Side-chain substitutions in a minibinder against a Thermoflavifilum receiver domain

The target was a response regulator receiver domain-containing protein from Thermoflavifilum. Its binding site combined helical residues, many of them nonpolar, with neighbouring loops that carried both charged and hydrophobic groups. The binder was a 69-residue helical miniprotein.

Target sequence: MKMILVAEDDPLLLKTLGQVLKKEGYKTLLCENGKKAVEQMANGMPDLLITDLFMPEMDGIQLVTHIRQDLQSHIPILVLSASGEEARVLDAFRLGANDYVTKPFNPRELSLRVRRLLN

Starting binder sequence: SRREERVIREAEKVFKELVEDNPDLSPEQKRAAKKLFREEVDKFLRRGGSSTSREMNWKVKLIYALVAQ

Predicted structure:
Amino acid sequence: MKMILVAEDDPLLLKTLGQVLKKEGYKTLLCENGKKAVEQMANGMPDLLITDLFMPEMDGIQLVTHIRQDLQSHIPILVLSASGEEARVLDAFRLGANDYVTKPFNPRELSLRVRRLLN
Amino acid sequence: SRREERVIREAEKVFKELVEDNPDLSPEQKRAAKKLFREEVDKFLRRGGSSTSREMNWKVKLIYALVAQ
Repeated sequence: MKMILVAEDDPLLLKTLGQVLKKEGYKTLLCENGKKAVEQMANGMPDLLITDLFMPEMDGIQLVTHIRQDLQSHIPILVLSASGEEARVLDAFRLGANDYVTKPFNPRELSLRVRRLLN
Repeated sequence: SRREERVIREAEKVFKELVEDNPDLSPEQKRAAKKLFREEVDKFLRRGGSSTSREMNWKVKLIYALVAQ
């Protein structure tokens, strides 16, 4: 069973993604900010990260950097971005992110991207 | 403001269609969804109405996805 970590500070979106991913058969770790995501990864790496670009206590760019440079991990990273954040999406890719979706998105379409990234 | 009222009114129409008028949702699911919707409207107003109608309608669809499980 694959483990997905979700870092997202919007409680509605975080809970909704958790339910959708659990229904798809994944184990989930739900983190409200990047600091909590780092703490969880210190206890064991997930198979995939979903992260928002803007979060308090360590944003998505910092989180991608930490995973690739400090943790030296190659897990897939899917970035959630707001409209108009193309430059930051490009920065995330330069730092090692693998895919992105722009808000608003259909959670089921996100599930398809997760499946592709895991296989 | 008039923009804020329009955004909320549009989201209320989506909420009515997906939740209030949905025979597949229990009264408990409808109450939970309404609580979540009120919370999203309160956030919208506290943030000076920064969200678009598209974003608020999306939040309603997320509420539906969460409660309908």

Nothing was measured in a laboratory: every structure was predicted, and every effect was judged by computation.

On the target, the site comprised Leu12, Leu13, Lys15, Thr16, Gln19, Val20, Lys23 and Pro107 in helices, and Asp10, Lys103, Pro104 and Phe105 in loops. The starting binder faced it mainly with its third helix. There Arg54 lay on target Pro104, while Trp58 packed against Leu13, Lys103, Pro104 and Phe105 and hydrogen-bonded to the Phe105 backbone. Binder Lys59, Leu62 and Ile63 gathered around target Leu12, and Leu66 rested on Lys15 and Gln19. Target Asp10 formed salt bridges with binder Lys43 and Lys59, and also had binder Glu40 close by.

Each step below made substitutions in the binder and was compared with the parent, meaning the best design up to that point.

1. For the Glu17→Lys + Gln69→Asn variant, the predicted strength of binding grew. Position 17, in the first helix, had no lasting contact with the target as either residue. At the binder's C-terminus, Gln69 had made a backbone hydrogen bond to target Lys23, whereas the shorter Asn69 packed against Gln19 and Lys23. The new packing may have helped, but so may the charge reversal at 17, and the two were not tested separately. This variant became the parent.

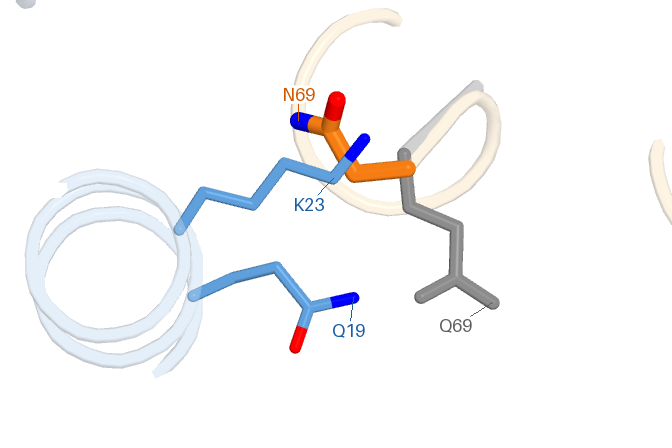
Gln69→Asn beside target Gln19 and Lys23, with the old side chain in gray, the new one in orange and target residues in blue. In every panel, a dashed line is a polar contact in that particular model; the discussion ignores those that don't recur across predictions.

2. Relative to the parent, Glu40→His + Arg54→Pro + Ile63→Met greatly weakened the predicted association with the target. Glu40, in the second helix, and Ile63, in the third, had both touched target Leu12, and Arg54 had covered Pro104. The variant could not be placed reliably on the target, so its contacts were unknown. Proline lacks the backbone NH that helices use for hydrogen bonding and might have disturbed the third helix, although either of the other substitutions could have contributed.

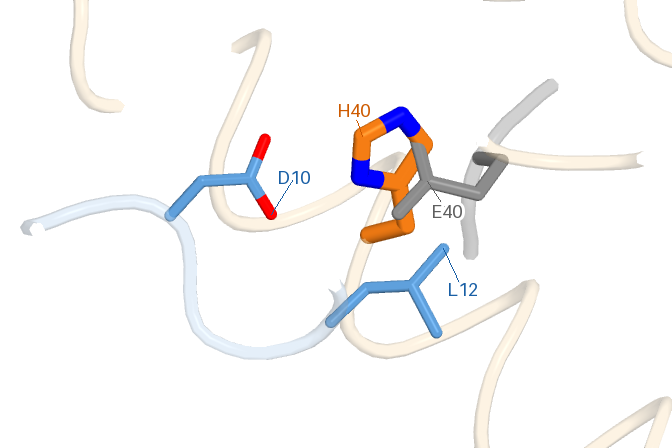
Glu40→His near target Asp10 and Leu12.

3. The binder was altered by Leu62→Phe, and its modelled grip on the target was thereby loosened severely. In the parent, Leu62 sat midway along the third helix's contact face, packing against target Leu12, Leu13 and Thr16, with a backbone hydrogen bond to Thr16. With phenylalanine, no dependable binding arrangement emerged. Both side chains are hydrophobic, so shape was the likely problem: a broad, rigid ring probably did not fit the space that leucine occupied.

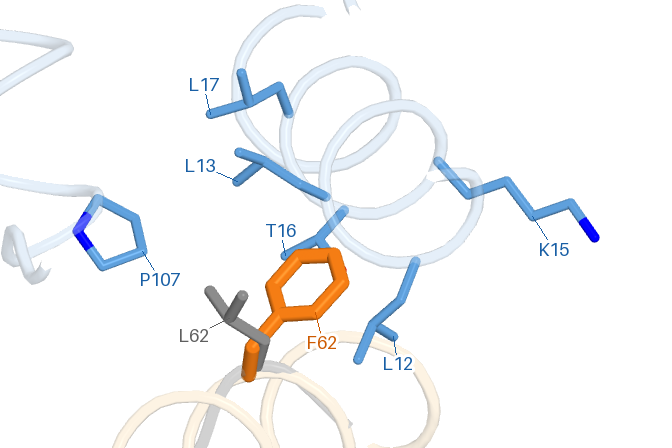
Leu62→Phe, overlaid on the parent's pose, among target Leu12, Leu13, Lys15, Thr16, Leu17 and Pro107.

4. The computed affinity of the Ser26→Thr + Arg38→Gln + Ser51→Leu variant, set against the parent, came out ahead. Positions 26 and 51 lay in loops and position 38 in the second helix, and none held a steady contact with the target before or after. The contacts therefore did not explain the gain. An effect on the binder's own conformation or overall charge was possible. All three substitutions were carried forward.

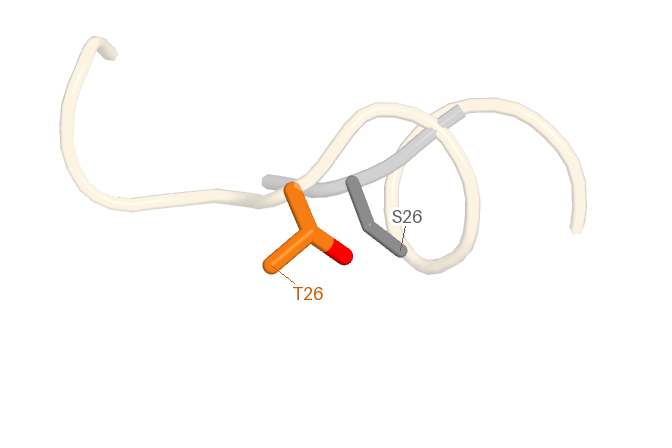
Ser26→Thr, with no target residue near enough to be drawn.

5. With Lys59→Arg, predicted binding improved over the parent. Arginine kept both roles of the lysine, the salt bridge to target Asp10 and the packing against Leu12. Its flat guanidinium group can engage a carboxylate through more than one hydrogen bond, which may have made it the better partner. Binder Glu40 also no longer sat close to Asp10, plausibly easing a repulsion between negative charges. Arg59 was retained in the new parent.

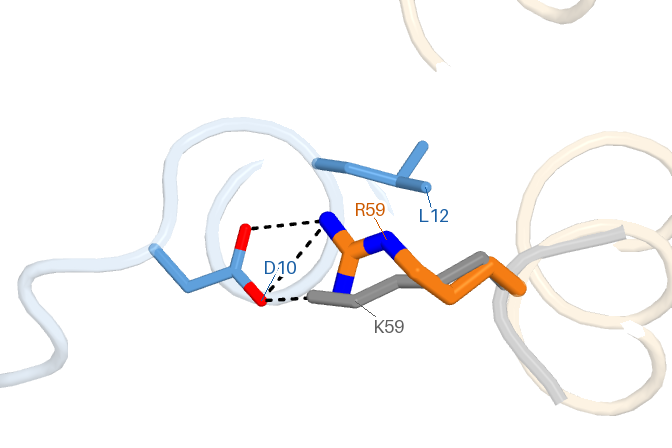
Lys59→Arg with target Asp10 and Leu12.

6. For the Trp58→Gly + Leu62→Ala variant, the expected strength of binding shrank sharply. Trp58 had spanned target Leu13 and the loop from Lys103 to Phe105; glycine only grazed Pro104, and the hydrogen bond to Phe105 was gone. Ala62 still touched Leu12 and kept the backbone hydrogen bond to Thr16, but no longer packed on Leu13 or Thr16. Binder Arg54 also came off Pro104. The loss of so much buried nonpolar surface was the likely cause, though each substitution's share remained unknown.

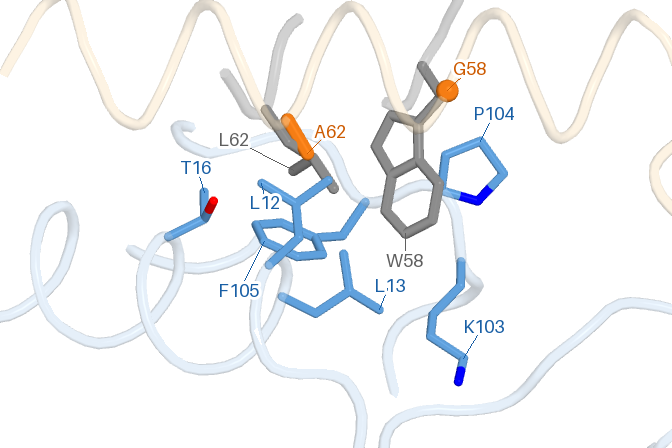
Trp58→Gly and Leu62→Ala facing target Leu12, Leu13, Thr16, Lys103, Pro104 and Phe105.

7. Relative to the parent, Leu66→Val markedly weakened the modelled association. Near the end of the third helix, Leu66 had lain across target Lys15, Thr16 and Gln19. Valine touched Leu12 and Lys15 instead, giving up Thr16 and Gln19, and binder Arg59 lost its packing on Leu12. Valine is shorter than leucine and branches at the β-carbon, next to the backbone, so it probably could not cover the same stretch of the target helix.

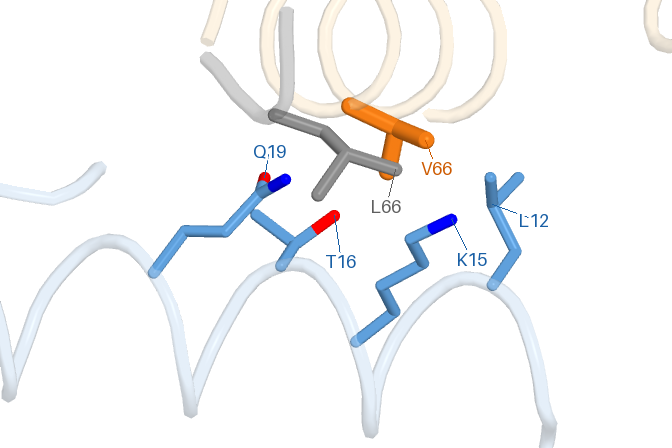
Leu66→Val with target Leu12, Lys15, Thr16 and Gln19.

8. The binder was changed by Leu66→Asn + Asn69→Val, and its predicted grip was loosened considerably. Asn66 packed on target Thr16 and hydrogen-bonded to it, but left Lys15 and Gln19. Val69 settled against Gln19, Val20 and Lys23, which Asn69 only brushed in this parent. Neither the new hydrogen bond nor the closer terminal packing was enough. A polar amide was probably a poor replacement for leucine's hydrocarbon surface, although the effect of Val69 was not isolated.

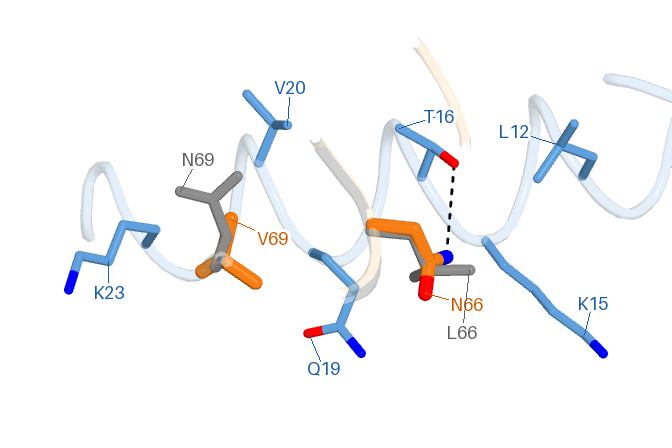
Leu66→Asn and Asn69→Val along target Leu12, Lys15, Thr16, Gln19, Val20 and Lys23.

9. The computed affinity of the Glu40→Lys variant came out far behind that of the parent. Glu40 had packed against target Leu12, and the lysine variant had no trustworthy docked structure. A positive charge in the neighbourhood of target Asp10 might have seemed attractive, and the parent's contacts did not account for the result. One possibility was that Glu40 balanced the binder's own positive residues, such as Lys43 and Arg59, and that reversing its charge unsettled them.

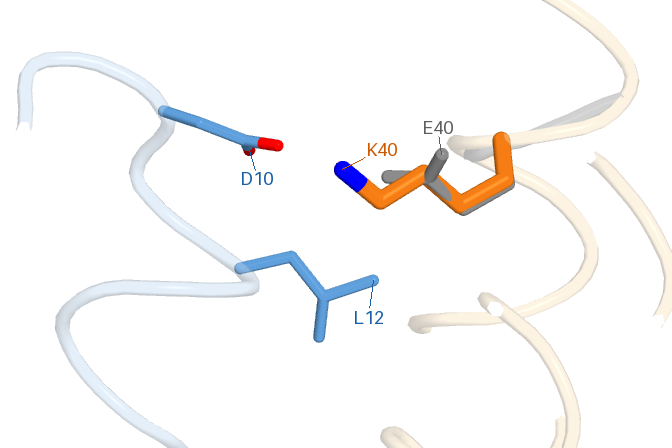
Glu40→Lys, overlaid on the parent's pose, near target Asp10 and Leu12.

10. With Leu62→Val + Leu66→Met, predicted binding deteriorated badly versus the parent. These leucines, one helical turn apart, had together covered the target helix from Leu12 to Gln19, and the prediction no longer settled on a credible complex. Valine shortened one side chain, while methionine made the other unbranched and more flexible. Keeping both positions hydrophobic was evidently insufficient, which again suggested a need for matching shape.

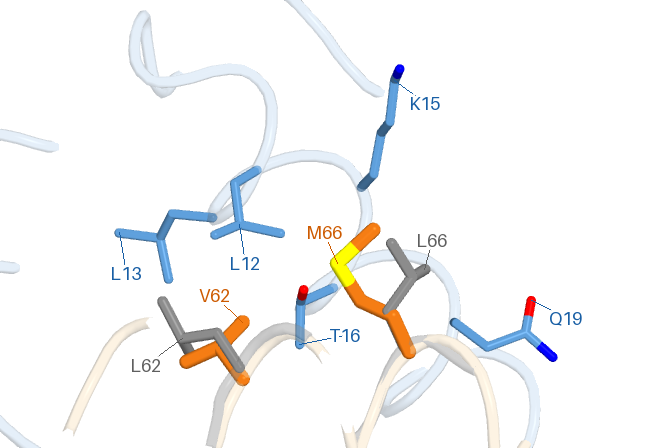
Leu62→Val and Leu66→Met, overlaid on the parent's pose, with target Leu12, Leu13, Lys15, Thr16 and Gln19.

11. For the Leu36→Ala + Arg59→Lys + Ala65→Leu variant, the modelled strength of binding fell. Position 36, in the second helix, stayed clear of the target. Lys59 kept the contacts with target Asp10 and Leu12, but binder Glu40 was again close to Asp10. Leu65 packed on target Thr16 and Pro107, which alanine had scarcely reached, while Leu66 lost Thr16. Binder Lys43 gained a salt bridge to Asp10, and binder Glu55 a contact with Pro104. These additions brought no net benefit. The result agreed with the preference for arginine in step 5, though positions 36 and 65 may also have mattered.

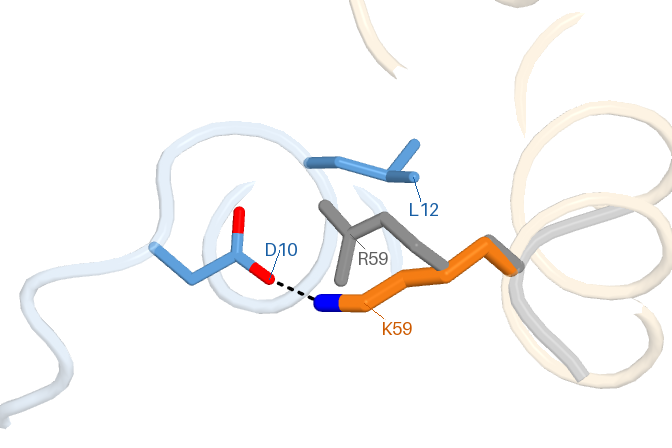
Arg59→Lys with target Asp10 and Leu12.

12. Compared with the parent, Arg59→Tyr + Asn69→Leu greatly weakened the expected association. Tyr59 packed against target Asp10 and Leu12 and hydrogen-bonded to Asp10, but as a neutral residue it could not form the salt bridge. Leu69 made fuller contact with Gln19, Val20 and Lys23, while binder Leu62 lost its backbone hydrogen bond to Thr16. The missing charge pair was a plausible cause, although Leu69 could not be excluded.

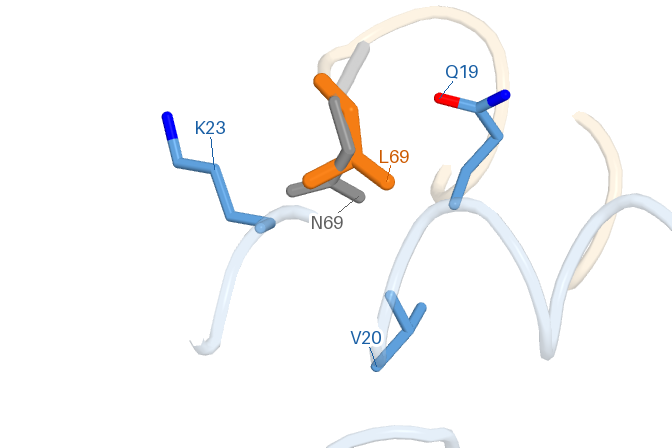
Asn69→Leu against target Gln19, Val20 and Lys23.

13. The binder was altered by Glu40→Gln + Arg54→Ser, and its computed grip was thereby loosened. Glutamine, nearly the same shape as glutamate but uncharged, preserved the packing on target Leu12. Serine was too short to maintain the contact that Arg54 had made with Pro104. Either the uncovered proline or the lost charge at position 40 could have accounted for the decline.

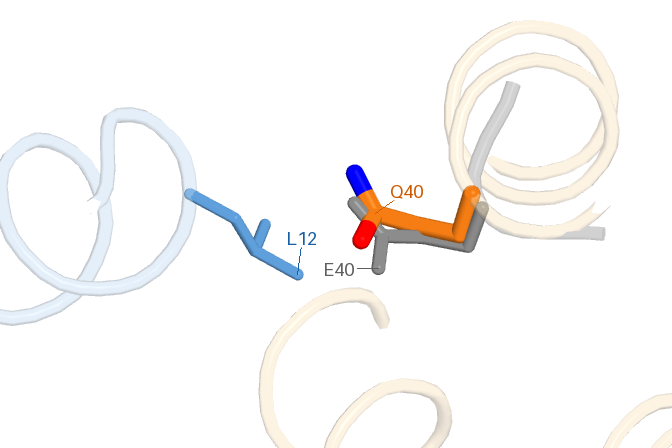
Glu40→Gln next to target Leu12.

14. The predicted affinity of the Leu66→Ile variant, set against the parent, came out a long way behind. Isoleucine kept target Lys15 and Thr16 and picked up Leu12, but lost Gln19. Because it is an isomer of leucine, this step tested shape at constant size. As with valine in step 7, a β-branched side chain contacted Leu12 and missed Gln19, suggesting that leucine's more distant branch point suited this surface and the binder's helix better.

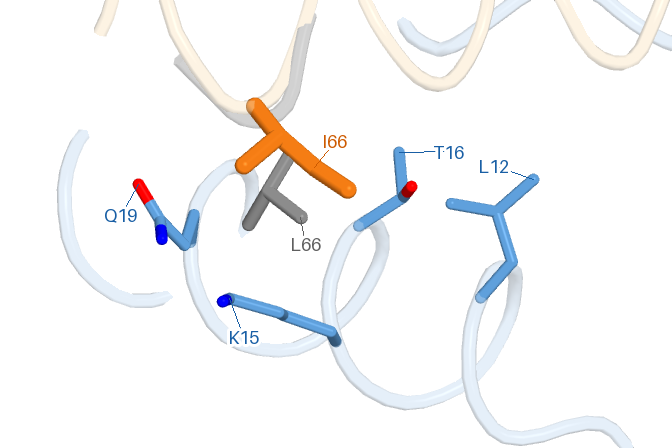
Leu66→Ile with target Leu12, Lys15, Thr16 and Gln19.

15. With Arg54→Met + Leu62→Val + Ala65→Leu, modelled binding deteriorated steeply versus the parent. Met54 still lay on target Pro104, and Leu65 packed on Pro107. Val62 retained Leu12 and Thr16 but lost Leu13 and the backbone hydrogen bond, and binder Arg59 came away from Leu12. Poorer filling at position 62 was a reasonable suspect, consistent with steps 6 and 10, but valine was never tested there alone.

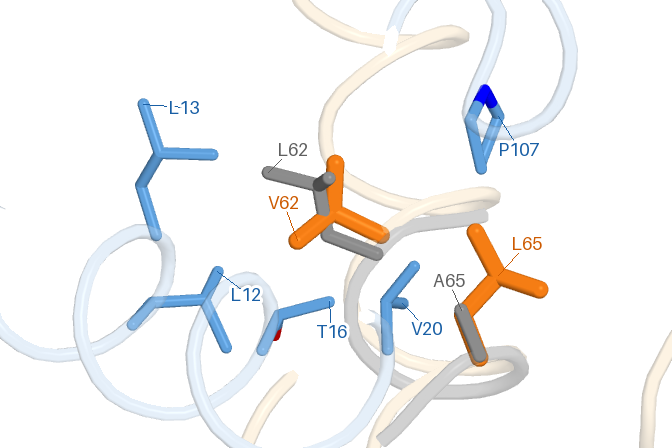
Leu62→Val and Ala65→Leu with target Leu12, Leu13, Thr16, Val20 and Pro107.

16. For the Glu40→Arg + Arg59→Lys + Leu62→Arg variant, the predicted strength of binding dropped drastically. All three positions had packed against target Leu12, and no reliable placement was found for the variant. Arg62 would have brought a charge into the nonpolar patch formed by Leu12 and Leu13, where shedding water is costly. Arg40 repeated the charge reversal of step 9, and Lys59 undid step 5, so several causes were possible.

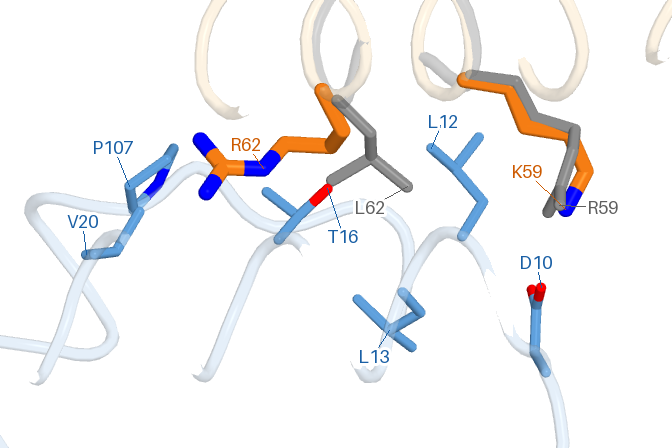
Leu62→Arg and Arg59→Lys, overlaid on the parent's pose, with target Asp10, Leu12, Leu13, Thr16, Val20 and Pro107.

The best design overall was the one produced in step 5, carrying Glu17→Lys + Ser26→Thr + Arg38→Gln + Ser51→Leu + Lys59→Arg + Gln69→Asn. It was predicted to bind far better than the starting design, and its interface was modelled with confidence.

Final binder sequence: SRREERVIREAEKVFKKLVEDNPDLTPEQKRAAKKLFQEEVDKFLRRGGSLTSREMNWRVKLIYALVAN

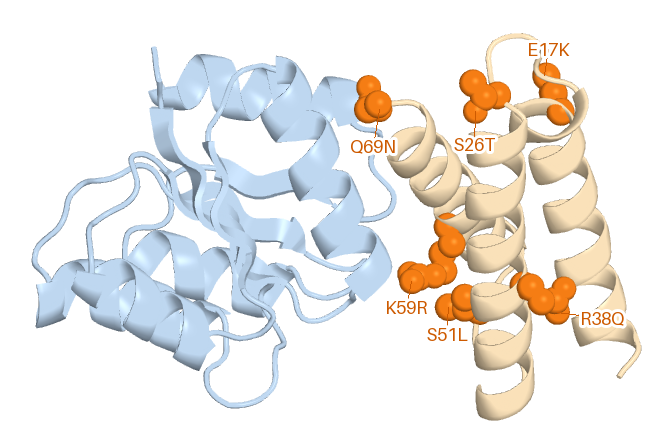
The whole final complex, with the target in pale blue, the binder in pale orange and the side chains that differ from the start as orange spheres.

For this target, the predictions favored an interface carried by the binder's third helix. They favored leucine at 62, against target Leu12, Leu13 and Thr16, and leucine at 66, across Lys15, Thr16 and Gln19. Opposite target Asp10 they favored a positive residue at 59, with arginine ahead of lysine. Trp58 covered Leu13 and the Lys103 to Phe105 loop, Arg54 covered Pro104, and Ile63 packed on Leu12. These three were changed only in combinations, all predicted to bind less well, so the case for keeping them was less direct. Glutamate remained the preferred residue at 40, beside Leu12.

The clearest things to avoid, according to the predictions, were phenylalanine at 62, β-branched residues at 66 and lysine at 40. Combinations that shrank or charged position 62, made 66 polar or removed the charge at 59 also fared poorly, and larger hydrophobic residues at 65 or 69 never rescued a variant that contained them.